Client: The target is an anti-anti-sigma factor from Catenuloplanes, possibly a single domain of it. Its sequence is: MTDSRTDHSPKSGSSAGAVTTATVTGFNGAVIATVSRSLEHADGRTPLAVVSVHGDVDRDTAPLVERTLLRAIDEHPVTWLDVRQVGFFGAAGVHVLVRAHQRAAALGRTFELRGVHGITEQVLTIAGLDHMIAAIR

The starting minibinder is: SVIDVVAHGERYPGIEEPVVRRFERAGEARLAQYGGLTPAQRYKIIADLLEENLPALAAEVPGPKKREDFLVNSRDMIPIMKAAKDN

Predicted starting complex, target first:
Amino acid sequence: MTDSRTDHSPKSGSSAGAVTTATVTGFNGAVIATVSRSLEHADGRTPLAVVSVHGDVDRDTAPLVERTLLRAIDEHPVTWLDVRQVGFFGAAGVHVLVRAHQRAAALGRTFELRGVHGITEQVLTIAGLDHMIAAIR
Amino acid sequence: SVIDVVAHGERYPGIEEPVVRRFERAGEARLAQYGGLTPAQRYKIIADLLEENLPALAAEVPGPKKREDFLVNSRDMIPIMKAAKDN
């Protein structure tokens, strides 16, 4: 199995609008990234999935980000990835975005980025992926 | 500018490297030789410079784990930068 030091059981919480959370831990047990998933509602409309990342997106953390994101896309017509709390965003992150975009397109679903700034914005521009940025930030 | 080089301070705090500064200045100097470069053309030139200087840059990264992470990310970013297109 590939995830000896990564995922934890999602936190259980409130009954509606619950946030599920998983972490990537490093060799010495330190949390290096947290990936959360929640649903957002707008006046009773179909909810959208929001996947939020806190920490770095690199080759150690990208697998959890990708699994969480692809599952959200598979389950919801609209999914946002919120990168506001992401520090480092490297080439592994680019590959996750390309695969998520392709998955959403194959299903006729919407996938967009929220909270893009700093280094993440520069990487997206270089990679030609800035078209994925949501109009509402 | 080269994204991985710019991000060194944020990801690798405490690194004060004359090599990194010289790399950034060499990039600026090479770019200044050309008038009217597009963003994509700049990224290709910087990617070539990054590829040429990876061993020297990696030597400035303390710790074998962080050094390997820098090398892997840089090697993966180089083709992304070389494939960059305008608009």

What is the site like?

Consultant: The target's helices present a largely nonpolar patch, including Ala91, Val94, Ile119, Val123, Ile126 and Ala127. Nearby loops carry Phe88 and the charged Asp56, Asp58, Arg59 and Asp60. Every structure and binding outcome here is computed, and none is measured.

Client: Mutations are all in the binder, each mutant built on the running best. Where does I3L with E10R belong: stronger, weaker or unchanged?

Consultant: Much weaker, by prediction. In helix 1, Ile3 has no steady target contact and Glu10 only grazes the target's Ile119. The mutant has no reliable placement, which such sparse contacts don't explain.

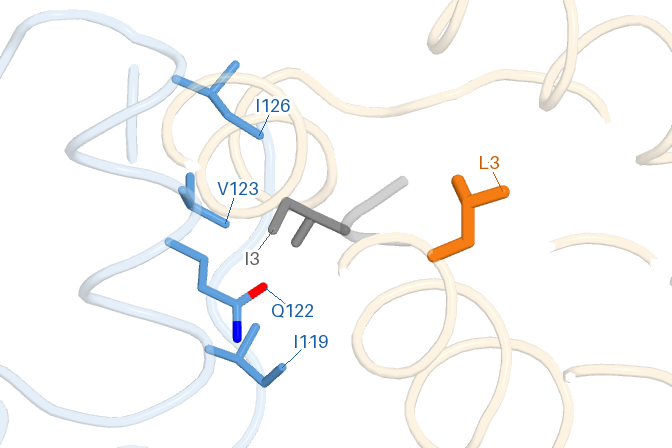
I3L is overlaid on the earlier pose near Gln122, Val123 and Ile126, with the old side chain gray, the new orange and target residues blue. In every panel, a dashed line is a polar contact in that particular model; some don't hold up in repeat predictions, and the text doesn't count them.

Client: Tell me whether I80L affects binding.

Consultant: It seems to: predicted binding weakens sharply. Ile80, in helix 4, rests against the target's Ala91, Val94 and Ala127, while the leucine version finds no dependable pose. Both are hydrophobic and equally large, so the branching probably matters.

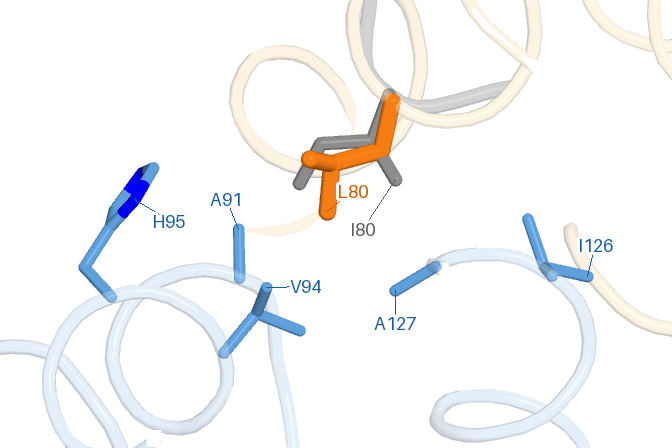
I80L is overlaid on the earlier pose near Ala91, Val94 and Ala127.

Client: Pick the word for Y43E with D76N: stronger or weaker?

Consultant: Weaker, and by far, in the model. Tyr43 in helix 3 lies against the target's Ile126, and Asp76 in helix 4 brushes its Ala91. The mutant cannot be placed with confidence. A carboxylate may suit Ile126 poorly, though either mutation could be responsible.

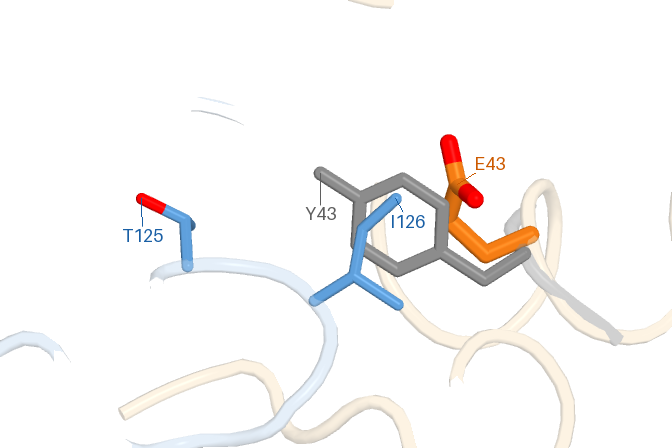
Y43E is overlaid on the earlier pose beside Thr125 and Ile126.

Client: True or false: Y43V and the running best bind about equally.

Consultant: False; the mutant is predicted to bind better. Valine keeps the contact with the target's Ile126. The binder's His8, Arg11 and Met77 gain packing against Ile119, Asp58 and Gly90, respectively, while its Lys65 loses a salt bridge to Asp60 and its Asp69 escapes that residue's like charge. A smaller nonpolar side chain may let the binder settle more snugly. Y43V becomes the running best.

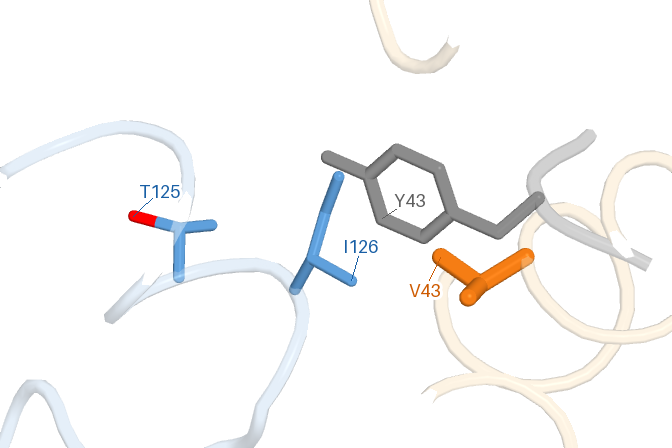
Y43V is shown beside Thr125 and Ile126.

Client: Does R11Y hurt binding?

Consultant: Yes, the model says it hurts badly. Arg11, in helix 1, forms salt bridges with the target's Asp56 and Asp58 and leans on Phe88. With tyrosine, no convincing pose emerges. This design probably depends on that positive charge to hold the acidic loop.

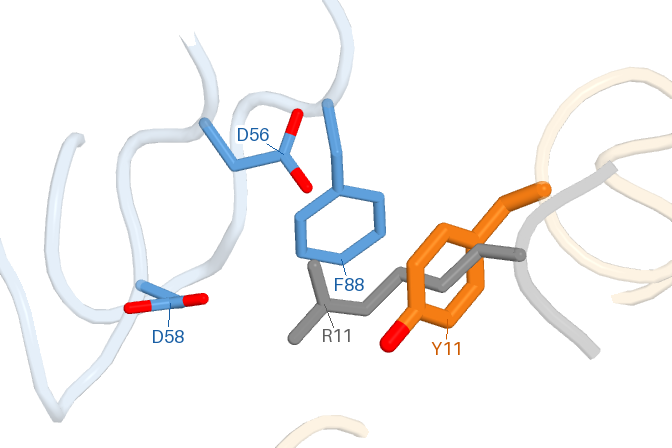
R11Y is overlaid on the earlier pose near Asp56, Asp58 and Phe88.

Client: What does P13Y do to binding?

Consultant: It greatly weakens predicted binding. Pro13, in helix 1, has no lasting contact, whereas tyrosine reaches the target's Phe88. But the binder shifts: its Val5 leaves Gln122 and Val123, and its Arg11 loses the salt bridge to Asp56. The aromatic contact apparently fails to repay those losses.

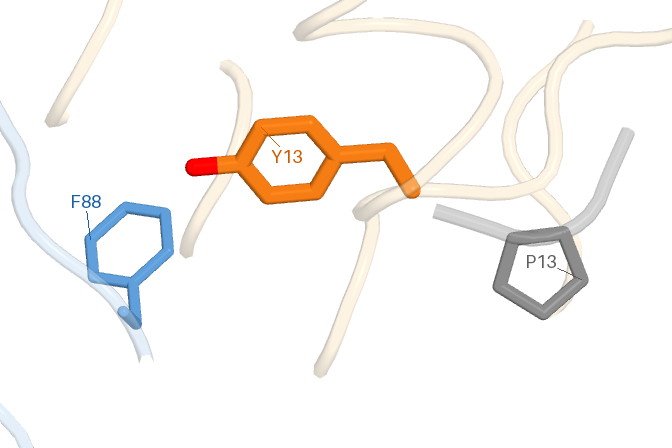
P13Y is shown near Phe88, with the old binder overlaid on the new pose.

Client: Sort M77K with M81L: stronger, weaker or no change?

Consultant: Far weaker, as modelled. In helix 4, Met77 covers the target's Gly90, Ala91 and Val123, and Met81 meets Ile126. The mutant lacks a trustworthy pose. Burying lysine's charge on that nonpolar surface is a plausible cost, but the leucine may contribute too.

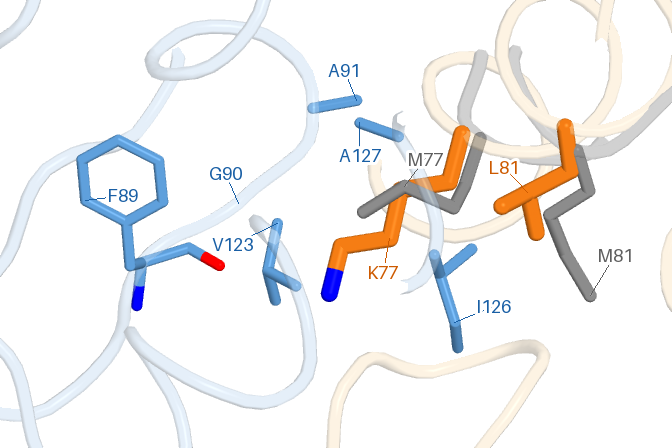
M77K and M81L are overlaid on the earlier pose near Gly90, Ala91, Val123 and Ile126.

Client: Tell me whether Y12K with P79E makes a difference.

Consultant: It seems to: computed binding falls steeply. Tyr12 in helix 1 sits against the target's Phe88, while Pro79 in helix 4 makes no steady contact. The mutant has no clear placement. Losing the ring may matter, as may replacing a proline that shapes the backbone.

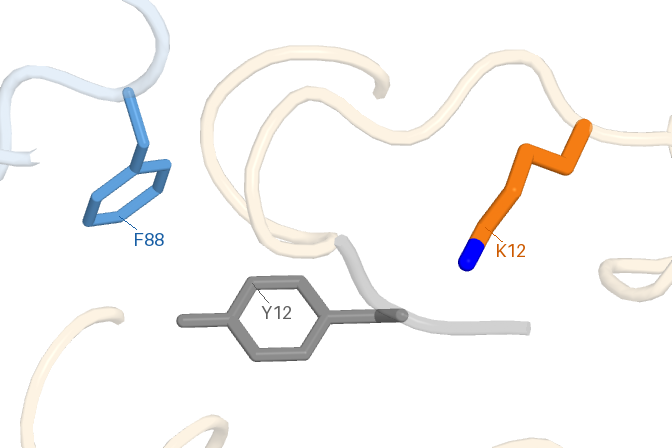
Y12K is overlaid on the earlier pose beside Phe88.

Client: Is P13Y with V72T stronger or weaker?

Consultant: Much stronger, by prediction. Tyr13 again reaches the target's Phe88. In helix 4, Val72 presses on the target's Arg59, but threonine only skims it. The binder's Tyr12 gains packing on Asp56 and a hydrogen bond to Asp58, and its Ser1 backbone hydrogen-bonds to Gln122, while Arg11 gives up both salt bridges.

Since P13Y alone fares poorly, Thr72 seems to let Tyr13 pay off, perhaps by easing the fit around Arg59. V72T alone is untested. Both mutations join Y43V in the running best.

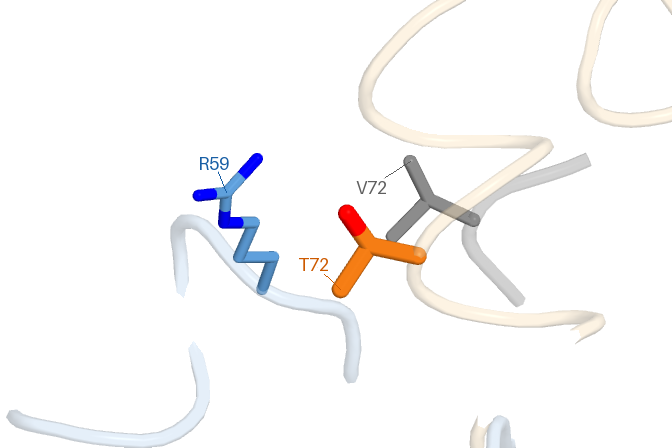
V72T is shown beside Arg59.

Client: My claim is that E68Q binds about as well as the running best. True or false?

Consultant: True, the predictions are about equal. Glu68, in helix 4, scarcely reaches the target's Arg59. Glutamine makes no steady contact, and the binder's Thr72 picks up a hydrogen bond to that arginine. The charge looks dispensable, but the running best keeps Glu68.

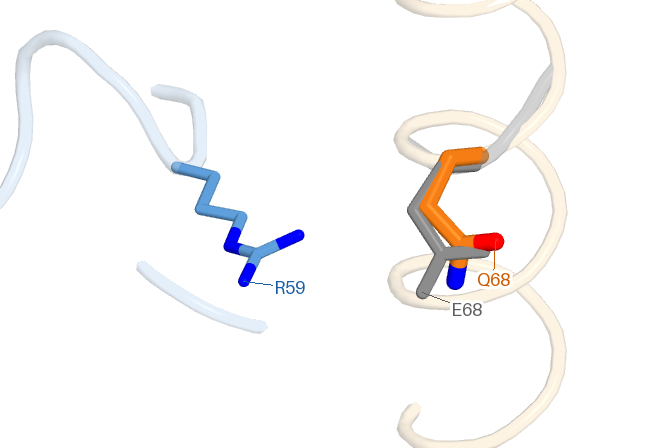
E68Q is shown near Arg59.

Client: Does T72Q with N73V hurt binding?

Consultant: Yes, severely, according to the model. Thr72 lightly touches the target's Arg59, and its neighbor Asn73 hydrogen-bonds to the backbone of the target's Ala91. The mutant yields no reliable pose. Valine's side chain cannot make that bond, and glutamine might crowd Arg59; their effects cannot be separated here.

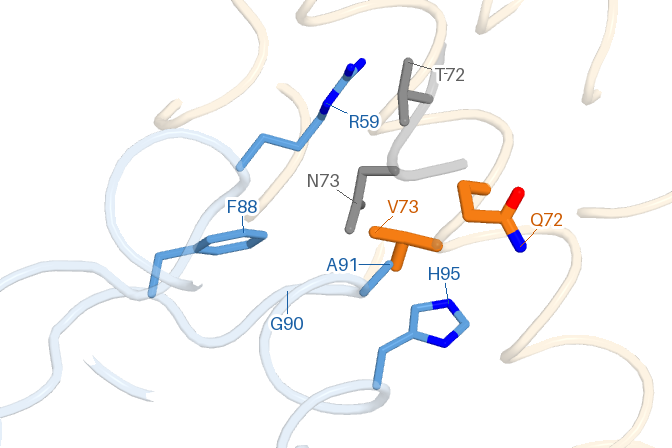
T72Q and N73V are shown near Arg59, Phe88 and Ala91.

Client: What does D76H do?

Consultant: It weakens predicted binding drastically. Asp76 just brushes the target's Ala91 and His95, yet with histidine the binder has no settled placement. The ring may be too bulky, or the negative charge may help, which could also apply to the earlier mutant containing D76N.

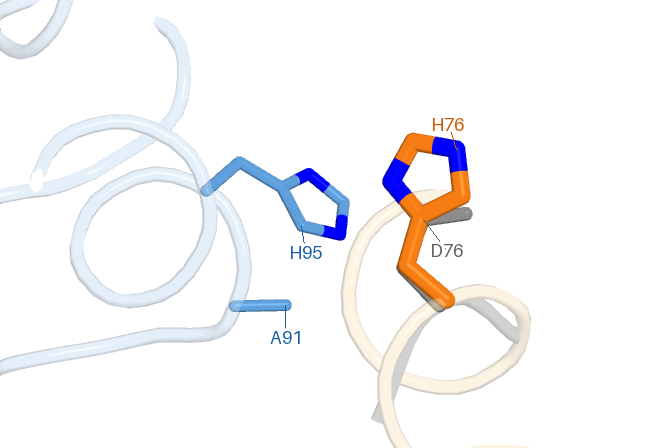
D76H is overlaid on the earlier pose near Ala91 and His95.

Client: Which bin takes V43L: stronger, weaker or no change?

Consultant: No real change is predicted. Leucine meets the target's Ile126 as valine does, although the binder's Val5 loses touch with Val123. Either aliphatic side chain seems to suit this nonpolar spot. Val43 stays.

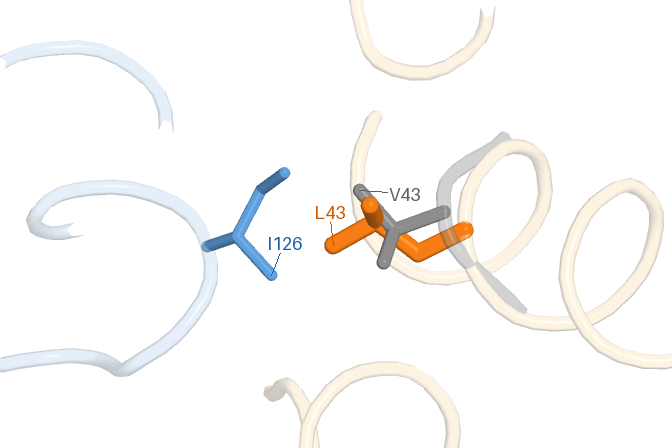
V43L is shown beside Ile126.

Client: Tell me whether Y12F with K65A affects binding.

Consultant: It seems to: modelled binding is far weaker. Tyr12 lies against the target's Asp56, Asp58 and Phe88 and hydrogen-bonds to Asp58. Lys65, in helix 4, has its salt bridge to the target's Asp60 again in the running best. Neither replacement can make those polar bonds, which may be why no credible pose appears.

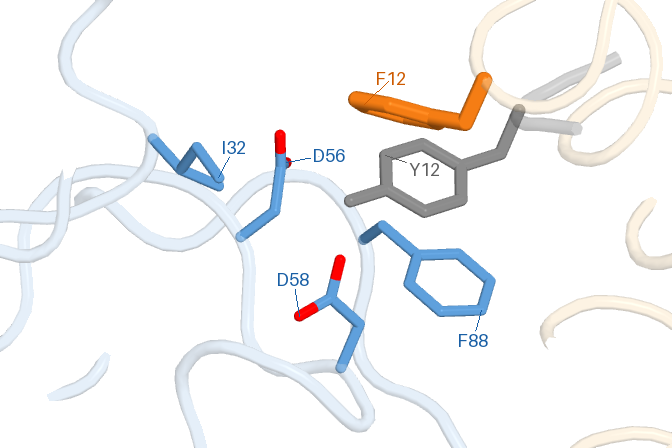
Y12F is overlaid on the earlier pose near Asp56, Asp58 and Phe88.

Client: And Y12F with A84I: stronger or weaker?

Consultant: Considerably weaker, in the prediction. Phe12 retains only packing on the target's Asp58. Ala84, in a loop, grazes the target's Ile126; isoleucine makes fuller contact, and the pose shifts. Both mutants carrying Y12F suffer, suggesting that the tyrosine hydroxyl matters, though neither isolates it.

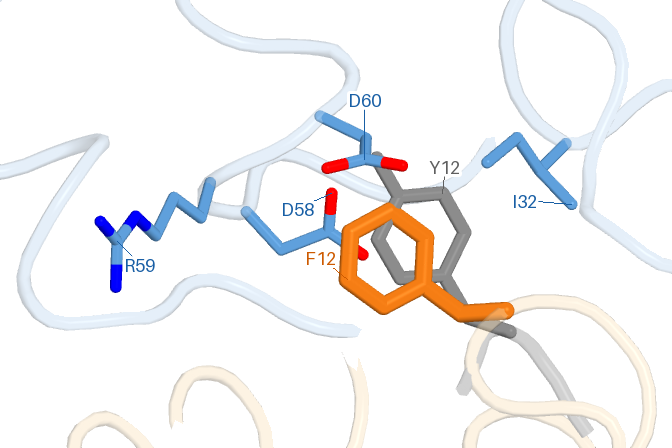
Y12F is shown near Ile32, Asp58 and Arg59, with the old binder overlaid on the new pose.

Client: True or false: Y13H with D69T binds about as well as the running best.

Consultant: False; it is expected to bind much worse. Histidine keeps the contact with the target's Phe88. Asp69, in helix 4, forms a salt bridge with the target's Arg59 despite sitting near Asp60, while threonine makes no lasting contact. The binder's Ile80 gains Ala91, but Tyr12 loses its packing on Asp58, Lys65 its salt bridge and Asn73 its hydrogen bond. The polar network seems to loosen, and either mutation could contribute.

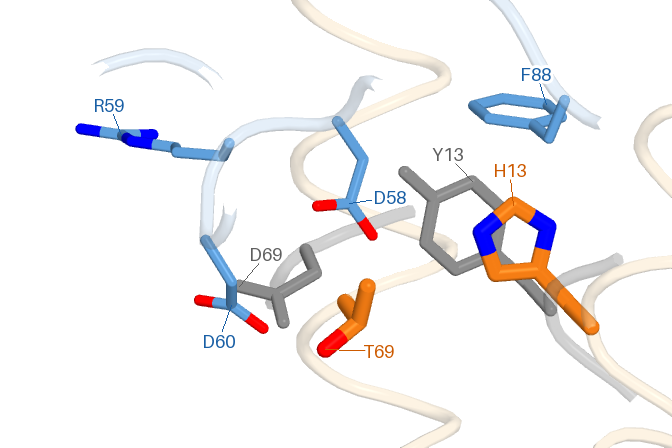
Y13H and D69T are shown near Asp58, Arg59, Asp60 and Phe88.

Client: Does P55D hurt binding?

Consultant: No, predicted binding is essentially unchanged. Neither proline nor aspartate at this helix 3 position makes steady contact with the target, which probably explains the tolerance. The running best keeps Pro55.

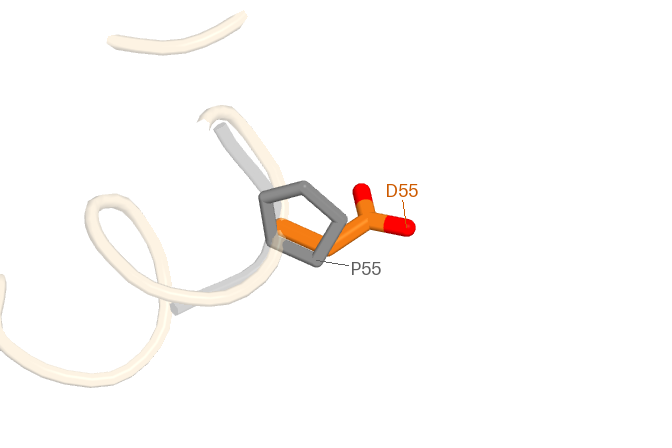
P55D is shown with no target residue close enough to draw.

Client: What does A84S do to binding?

Consultant: Nothing notable; computed binding holds steady. Serine skims the target's Ile126 just as alanine does. The binder's His8 loses packing on Phe88, and its Tyr12 on Asp58, without evident cost. Either small side chain seems acceptable, and Ala84 stays.

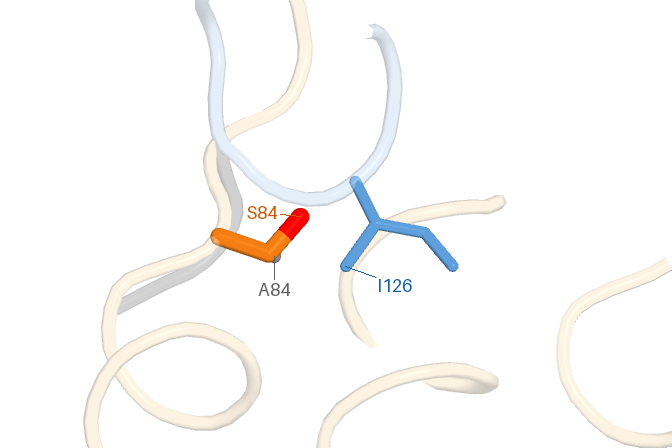
A84S is shown beside Ile126.

Client: Which design comes out best overall?

Consultant: The one carrying P13Y, Y43V and V72T. It has a confidently modelled interface and is predicted to bind far better than the start. Its sequence is: SVIDVVAHGERYYGIEEPVVRRFERAGEARLAQYGGLTPAQRVKIIADLLEENLPALAAEVPGPKKREDFLTNSRDMIPIMKAAKDN

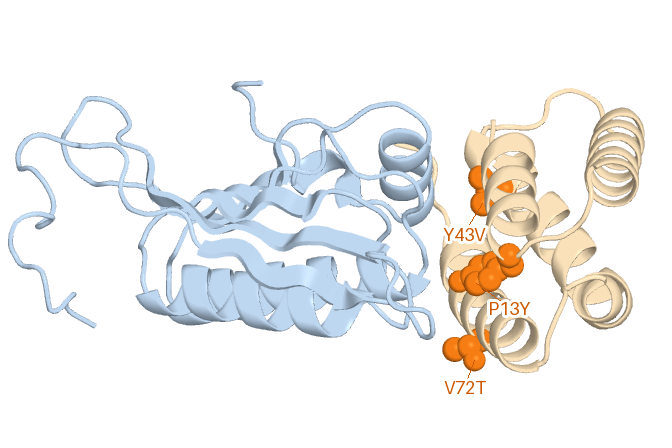
The final complex has the target in pale blue, the binder in pale orange and side chains that differ from the start as orange spheres.

Client: So what does this target want from a binder?

Consultant: The predictions favor a close nonpolar fit over its helices. The binder's Val2 and Val5 cover Ile126, Met77 covers Ala91, and Ile80 meets Val94 and Ala127. Position 43 does well with valine or leucine against Ile126, while position 80 prefers isoleucine to leucine.

At the target's loops, they favor rings and well-placed polar partners. The binder's His8, Tyr12 and Tyr13 gather around Phe88, with Tyr12 hydrogen-bonding to Asp58 and Tyr13 helping only alongside Thr72. Its Lys65 pairs with Asp60, Asp69 with Arg59, and Asn73 with the backbone of Ala91. Binder positions 55, 68 and 84 tolerate Asp, Gln and Ser, respectively.

The predictions argue against histidine at binder position 76, and against tyrosine at 11 while Arg11 holds the acidic loop. Less certainly, because the evidence comes from paired mutations, they discourage putting charges against the nonpolar patch or removing the polar groups at binder positions 12, 65, 69 and 73.